Designing a minibinder against the ribulose bisphosphate carboxylase small subunit

The target is the small subunit of ribulose bisphosphate carboxylase from Pseudomonadota.

Target sequence: MLDIQDYPGPAPKRFEALSYLPQLSDDEIRKQIAYCAEQGWDCVIEHTEPENANTDYWYMWKLPLFGQRDVDAILAEAELCARQHPEHHVRISANDRYRQVTAFSLVVRRAA

Starting binder sequence: NDEIEGELRILLRYYLKIKYRKRPSKRRVENLIRLFREYLSRRGVSDRQRRIARKALRDLERILRRFQ

Co-folded model of the target and the binder:
């Protein structure tokens, strides 16, 4: 039977490059999330203290939005996360289920 | 099904980040415990998936006790 040890380790570092981009406009963010949905990637809403933003050590907001392709639904969850944690950055990570990697990451709200 | 299995795989990635960290934060351990409990409350979780999730949850609970 499958055990925990049969699962892949931590996600690759590729997504960290997107964390350094300037704050995108709302329209640009929507285009990026739409692209993730188009690729069939599964989004996770994450948040953390600004001092931990350059790490891979973010809180998971809720269970993954697996199979969610509605950009408005994804962004609504990110907004809820931001409202509950105004002191944290909020990012959306998109996971490629077939390659088992985090293919995309974008901070969509910076801490107030 | 694929959704339930996919959620478990992602949860386990976050669990492994905690497991391999020298000094995991209490708040992050608590957050992940909550999510594994939410996962286990889902309808349609198989016996295999439940066993794996419960094993990770018990390990996280053991880790949390170190903060007493």
């Amino acid at each position: 039977m499958l055990d925990i040890q049969d699962y892949p380790g931590p996600a690759p570092k590729r997504f960290e490059a997107l964390s350094y981009l300037p704050q995108l406009s709302d329209d640009e963010i929507r285009k990026q999330i739409a692209y993730c949905a188009e690729q069939g990637w599964d989004c996770v809403i994450e948040h953390t203290e600004p001092e931990n933003a350059n790490t891979d050590y973010w809180y998971m907001w809720k269970l993954p939005l697996f199979g969610q392709r509605d950009v408005d639904a994804i962004l609504a969850e990110a907004e809820l996360c931001a409202r509950q944690h105004p002191e944290h950055h909020v990012r959306i990570s998109a996971n490629d289920r077939y390659r088992q990697v985090t293919a995309f990451s974008l901070v969509v709200r910076r801490a107030a | 099904n694929d959704e339930i299995e996919g959620e478990l795989r992602i949860l386990l990635r976050y669990y492994l980040k905690i497991k391999y960290r020298k000094r995991p934060s209490k708040r992050r351990v608590e957050n992940l415990i909550r999510l594994f409990r939410e996962y286990l409350s889902r309808r349609g979780v198989s016996d295999r998936q439940r066993r794996i999730a419960r094993k990770a949850l018990r390990d996280l609970e053991r880790i949390l006790r170190r903060f007493q």

All structures and binding changes described here are computed predictions rather than measurements.

The starting binder is the first template, the best design so far, on which each round builds. In round 1, putting tyrosine 15 to phenylalanine and asparagine 31 to tyrosine into the binder makes predicted affinity fall sharply. In the template, Tyr15 rests on target Ile4, while Asn31 lies against target Tyr59 and hydrogen-bonds to the backbone of Met60. The variant cannot be placed reliably on the target, and neither edit can be blamed individually.

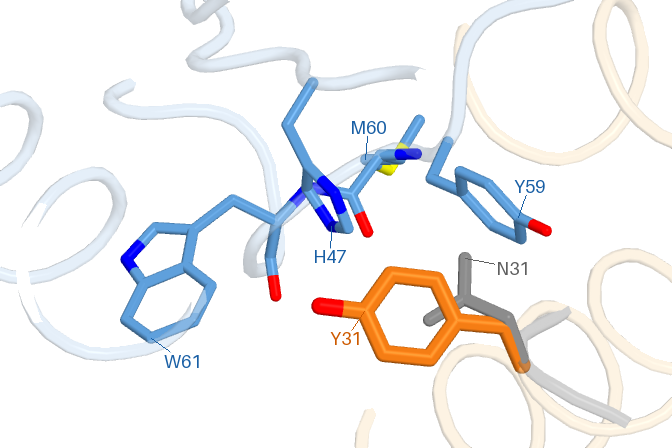
Asparagine 31 (gray, old) to tyrosine (orange, new), overlaid on the earlier pose near target His47, Tyr59, Met60 and Trp61 (blue). The close-ups each come from a single predicted structure, whose polar contacts are dashed; only those that persist from model to model count as bonds in the text.

With the template as the baseline, lysine 22 to glycine in round 2 leaves predicted affinity about level. This loop lysine has no stable partner on the target. The glycine backbone hydrogen-bonds to target Tyr57, while binder Ile10 loses touch with target Val44. The template stays.

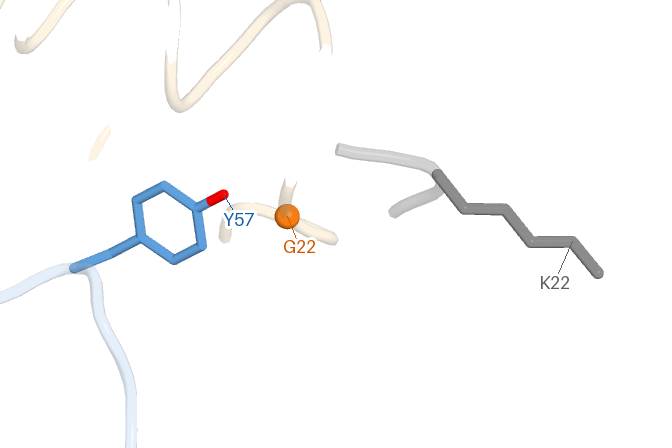
Lysine 22 to glycine near target Tyr57, with the old binder overlaid on the new pose.

Round 3 pairs arginine 28 to glutamine with leucine 35 to phenylalanine, and predicted binding suffers badly. Gln28 stays against target Tyr57 and Tyr59 but gives up the arginine's salt bridge to Glu49 and hydrogen bond to Thr48. Phe35 adds target Trp61 to the leucine's neighbors, Met60, Lys62 and Leu63. Lost charge or added bulk could be responsible, and both edits are dropped.

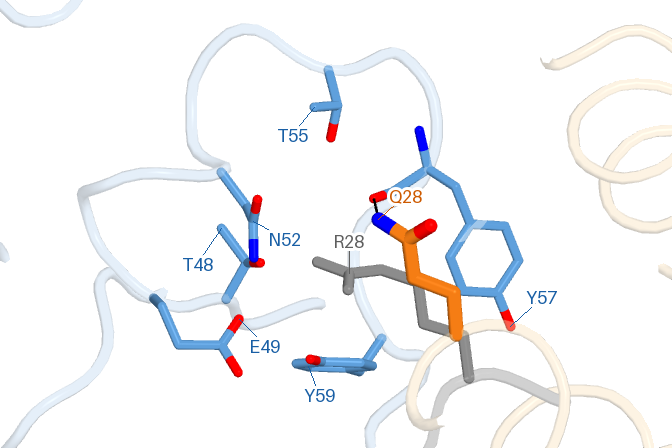
Arginine 28 to glutamine, with target Thr48, Glu49, Tyr57 and Tyr59.

The arginine 9 to tyrosine variant of round 4 is expected to bind less avidly than the template. Arg9, on the first helix, leans on target Tyr7, whereas the new ring meets target Gln100. The edit replaces a flexible, charged side chain with a rigid, neutral one, and it is not kept.

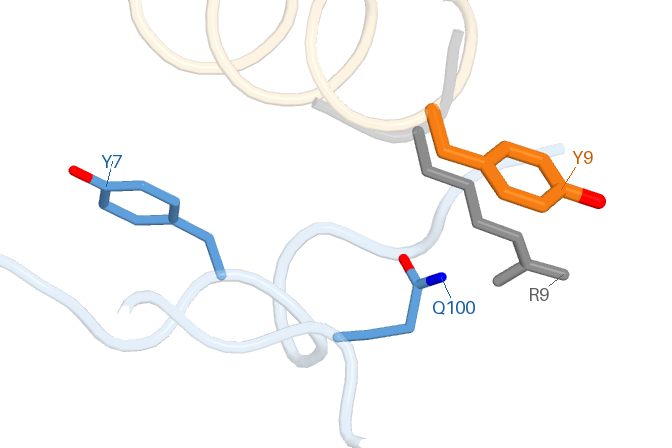
Arginine 9 to tyrosine, with target Tyr7 and Gln100.

In round 5, changing arginine 9 to lysine within the binder hardly alters predicted affinity. Lysine also moves from target Tyr7 to Gln100, so that switch alone is unlikely to explain the previous result. Positive charge or flexibility may matter more here than the partner. The template keeps Arg9.

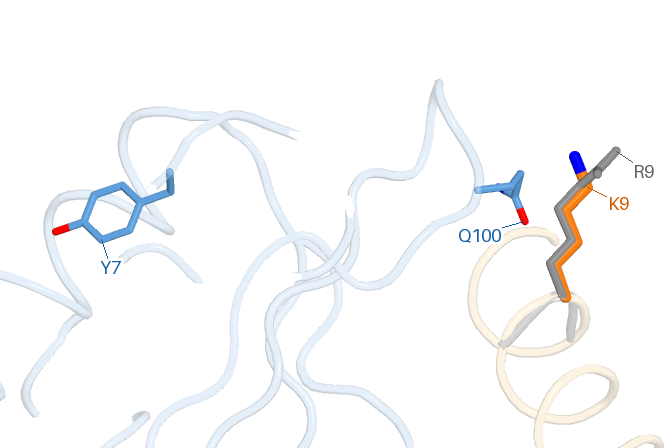
Arginine 9 to lysine, with target Tyr7 and Gln100.

When round 6 puts arginine 21 to lysine into the binder, predicted affinity rises. Both side chains reach from the loop to target Tyr57, but lysine also forms a salt bridge with Asp56. Its compact charged tip plausibly suits that carboxylate better. Elsewhere, binder Arg13 gains contact with target Val101 and Thr102, and the first helix loses contacts with target Tyr7 and Val44. Lys21 enters the template.

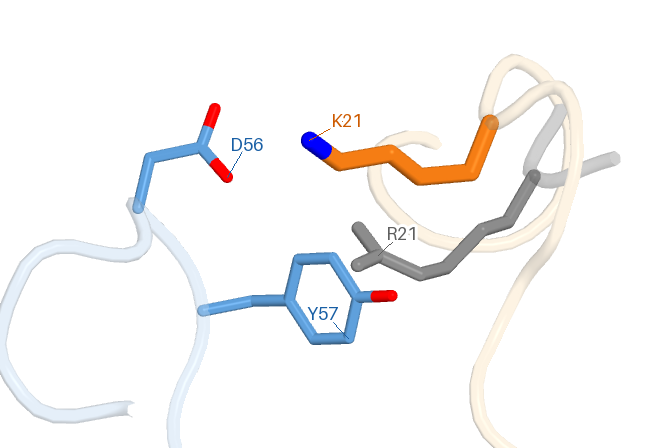
Arginine 21 to lysine, with target Asp56 and Tyr57.

Against this template, glutamate 38 to glutamine in round 7 greatly lowers predicted affinity. Either residue lies against target Leu63, and the first helix even regains contact with target Tyr7. The contacts do not explain the loss. Glu38 stays.

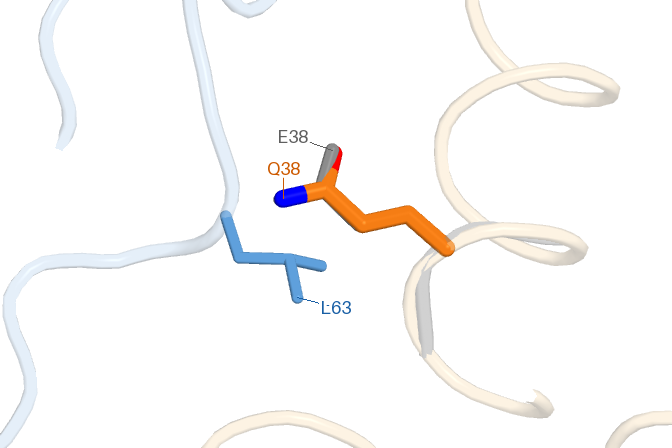
Glutamate 38 to glutamine near target Leu63, with the old binder overlaid on the new pose.

Round 8 tries tyrosine 39 to phenylalanine, which seems to hurt binding in the model. Tyr39 only grazes target Leu63, and phenylalanine settles more firmly against it. The missing hydroxyl has no evident target partner, so the cause is unclear, and the edit is discarded.

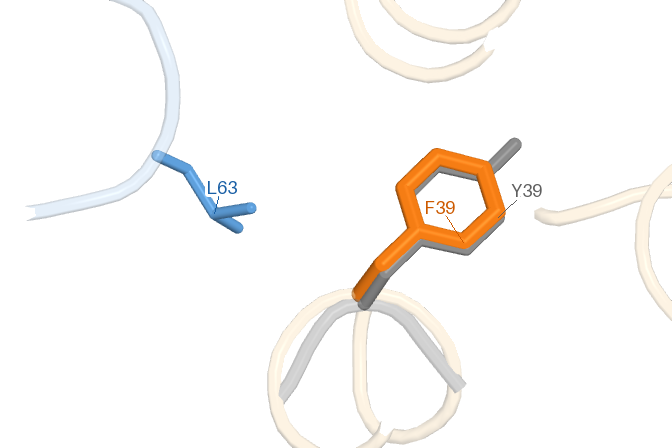
Tyrosine 39 to phenylalanine, with target Leu63.

The leucine 11 to phenylalanine variant of round 9 is predicted to bind far less avidly than the template. Leu11 nestles against the hydrophobic side chains of target Met60 and Leu63. With phenylalanine, no dependable complex emerges, which suggests that this site has little room for a ring. Leu11 stays.

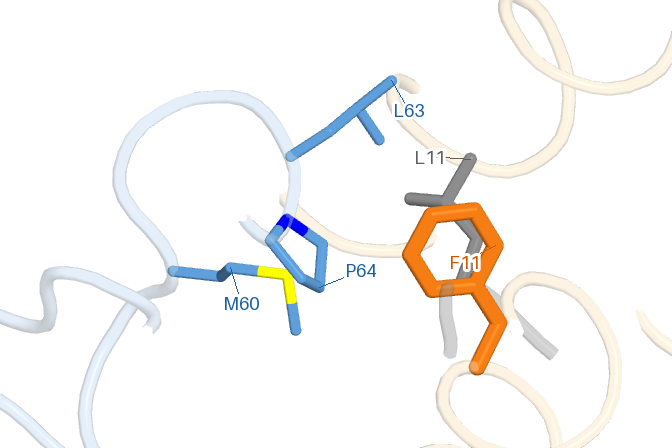
Leucine 11 to phenylalanine, with target Met60, Leu63 and Pro64.

In round 10, tyrosine 14 to tryptophan together with asparagine 31 to glutamine steeply decreases predicted affinity. Tyr14 hydrogen-bonds to target Glu46 and lies on Met60, whose backbone Asn31 engages. The variant's position on the target is uncertain. Tryptophan lacks the hydroxyl and glutamine extends the amide's reach, so either could disturb the fit. Both poorly placed double variants alter Asn31, but neither isolates it. The template is unchanged.

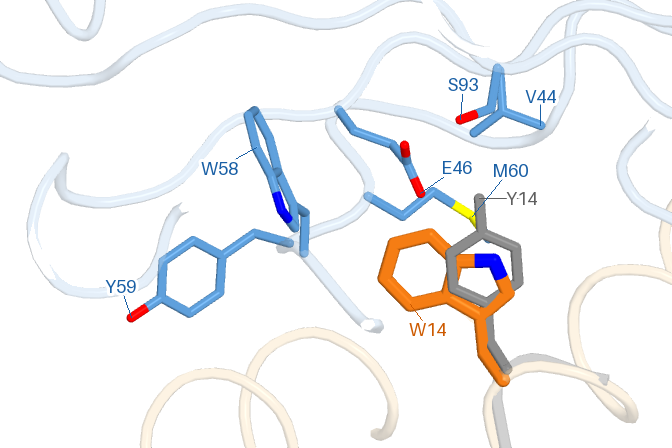
Tyrosine 14 to tryptophan, overlaid on the earlier pose near target Val44, Glu46, Trp58 and Met60.

When aspartate 2 to glutamate goes into the binder in round 11, predicted affinity holds. Asp2 brushes target Phe66, while the longer glutamate reaches Arg97 to form a salt bridge. Binder Arg13 meanwhile loses its hydrogen bond to target Thr102. A charge pair on a chain end may be worth little, and Asp2 stays.

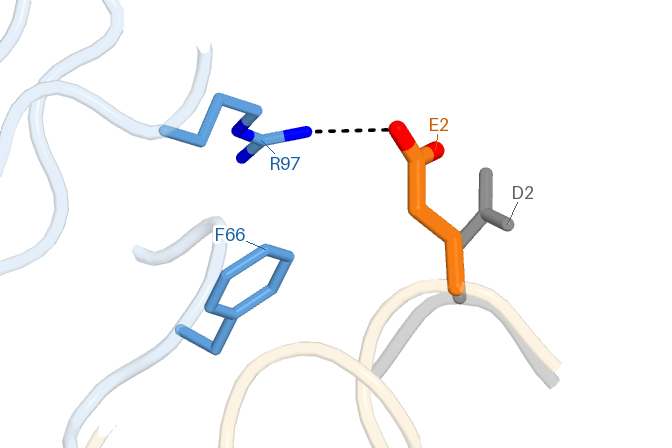
Aspartate 2 to glutamate, with target Phe66 and Arg97.

Relative to the template, aspartate 2 to alanine with arginine 27 to histidine in round 12 lowers predicted affinity. Ala2 skims target Phe66 much as aspartate does. His27 keeps contact with target Tyr59 but loses the salt bridge to Glu49. Histidine is shorter and mostly uncharged, making it the likelier cause, though the pairing prevents proof. Neither edit is kept.

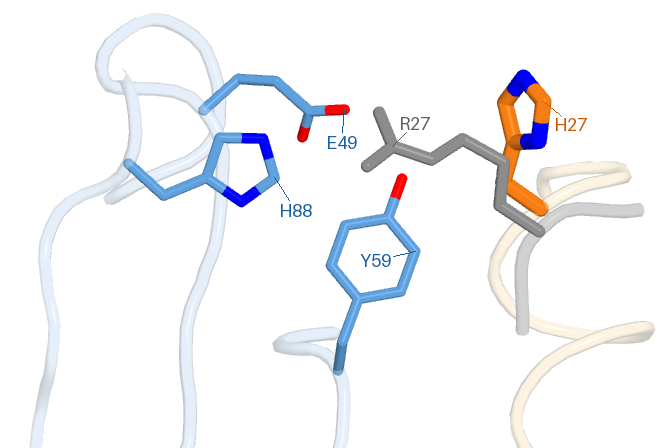
Arginine 27 to histidine, with target Glu49, Tyr59 and His88.

Round 13 tests arginine 27 to lysine, which appears to help predicted binding. Lysine preserves both the salt bridge to target Glu49 and the contact with Tyr59. This fits a preference for positive charge here, although the contacts do not show why lysine outdoes arginine. Lys27 joins the template.

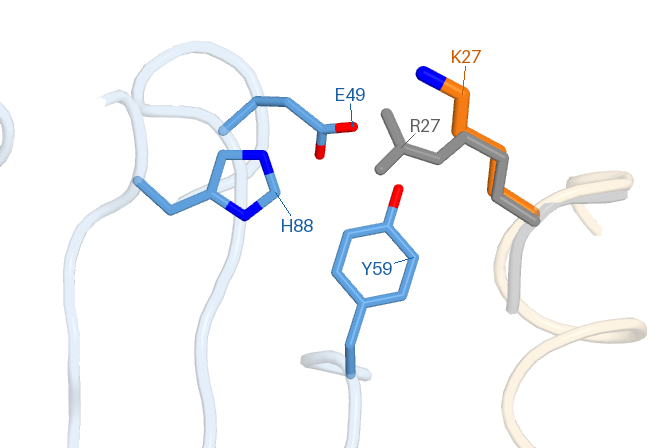
Arginine 27 to lysine, with target Glu49, Tyr59 and His88.

The leucine 35 to isoleucine variant of round 14 is expected to bind more avidly than the template. Isoleucine, branched closer to the backbone, retains target Met60 and Lys62 but releases Leu63. The first helix adjusts as well: binder Gly6 hydrogen-bonds to target Gln100 and binder Glu7 meets target Phe66 and Arg97, while some contacts with target Met60, Pro64 and Phe66 lapse. The gain may therefore come from how the whole binder sits. Ile35 is carried forward.

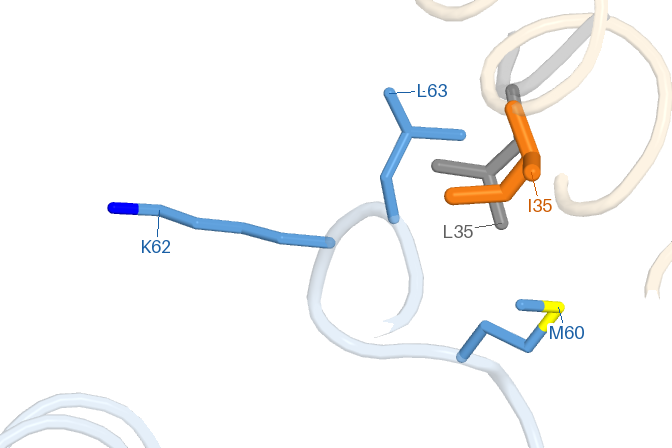
Leucine 35 to isoleucine, with target Met60, Lys62 and Leu63.

In round 15, the glutamate 38 to leucine change leaves predicted affinity essentially unaltered. Leucine still touches target Leu63, a natural hydrophobic partner, but binder Arg34 loses its hydrogen bonds to the target backbone at Met60 and Trp61. These effects may cancel. Since neutral leucine is tolerated, lost charge alone seems insufficient to explain round 7. Glu38 remains.

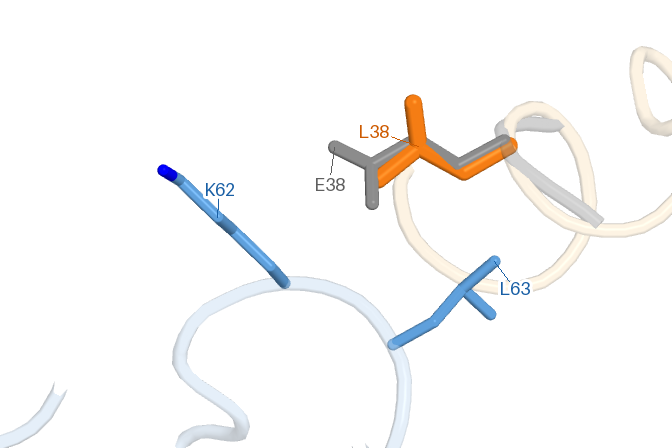
Glutamate 38 to leucine, with target Lys62 and Leu63.

When round 16 puts glutamate 7 to glutamine and arginine 28 to glutamine into the binder, predicted affinity rises. Glu7 lies by target Phe66 and forms a salt bridge with Arg97. Gln7 instead rests on target Leu63 and Pro64 and hydrogen-bonds to the Pro64 backbone, which an amide can do and a carboxylate cannot. Gln28 gives up a hydrogen bond to target Thr55 but keeps the contacts with Tyr57 and Tyr59. In this template Arg28 no longer pairs with target Glu49, so replacing it may cost less than in round 3. Both edits are kept, and they share the credit.

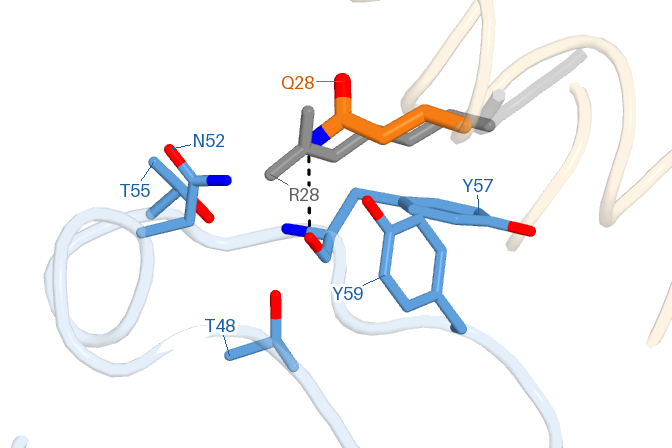
Arginine 28 to glutamine, with target Thr55, Tyr57 and Tyr59.

With that template as the baseline, asparagine 1 to phenylalanine in round 17 keeps predicted affinity about the same. Asn1 makes no lasting contact, whereas the ring lies against target Phe66 and Arg97. As at position 2, a new contact at the chain end brings no clear benefit, and Asn1 stays.

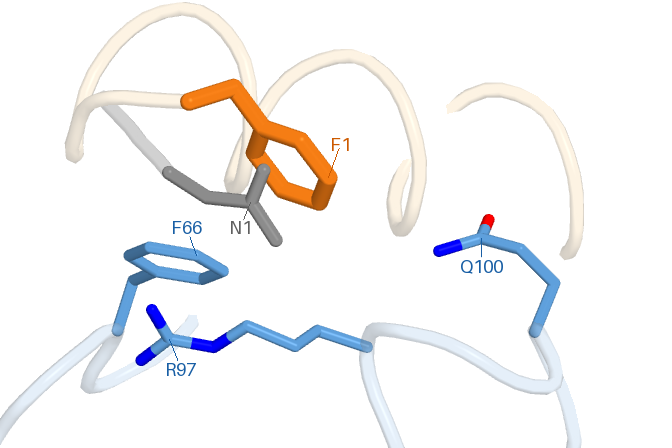
Asparagine 1 to phenylalanine, with target Phe66, Arg97 and Gln100.

The best design overall is the round 16 template, carrying Gln7, Lys21, Lys27, Gln28 and Ile35. It is predicted to bind far better than the starting binder, with a confidently modelled interface.

Final binder sequence: NDEIEGQLRILLRYYLKIKYKKRPSKKQVENLIRIFREYLSRRGVSDRQRRIARKALRDLERILRRFQ

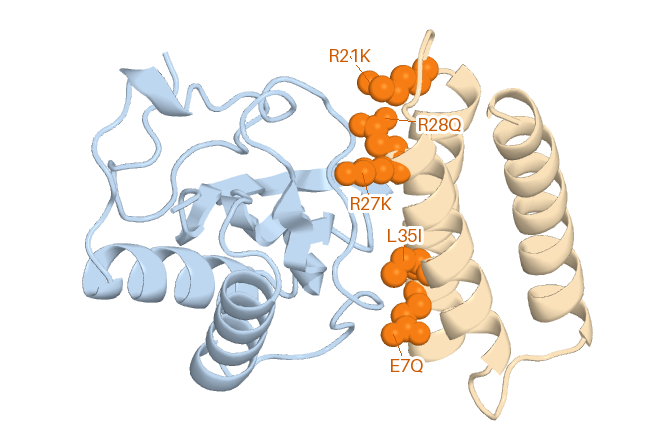
The final complex, with the target pale blue, the binder pale orange and the side chains that differ from the start as orange spheres.

The predictions favor a binder that covers the target loop from Asp56 to Pro64. Its hydrophobic stretch, Met60, Leu63 and Pro64, suits moderately sized aliphatic side chains, with leucine at binder position 11 and isoleucine at 35. Target Asp56 and Glu49 favor positive partners, best supplied by lysines at binder positions 21 and 27.

Polar side chains complete the modelled interface. Binder Gln7, Gln28 and Asn31 hydrogen-bond to the target backbone at Pro64, Tyr57 and Met60, respectively. Binder Tyr14 engages target Glu46, and binder Arg13 engages target Asn95 and Gln100, although none of these polar residues is tested alone.

The predictions argue against phenylalanine at binder positions 11 and 39, tyrosine at 9 and glutamine at 38. Larger side chains at 14, 31 and 35 and histidine at 27 deserve caution, on the weaker evidence of paired edits. Extra contacts from binder positions 1, 2 and 22 offer little predicted gain.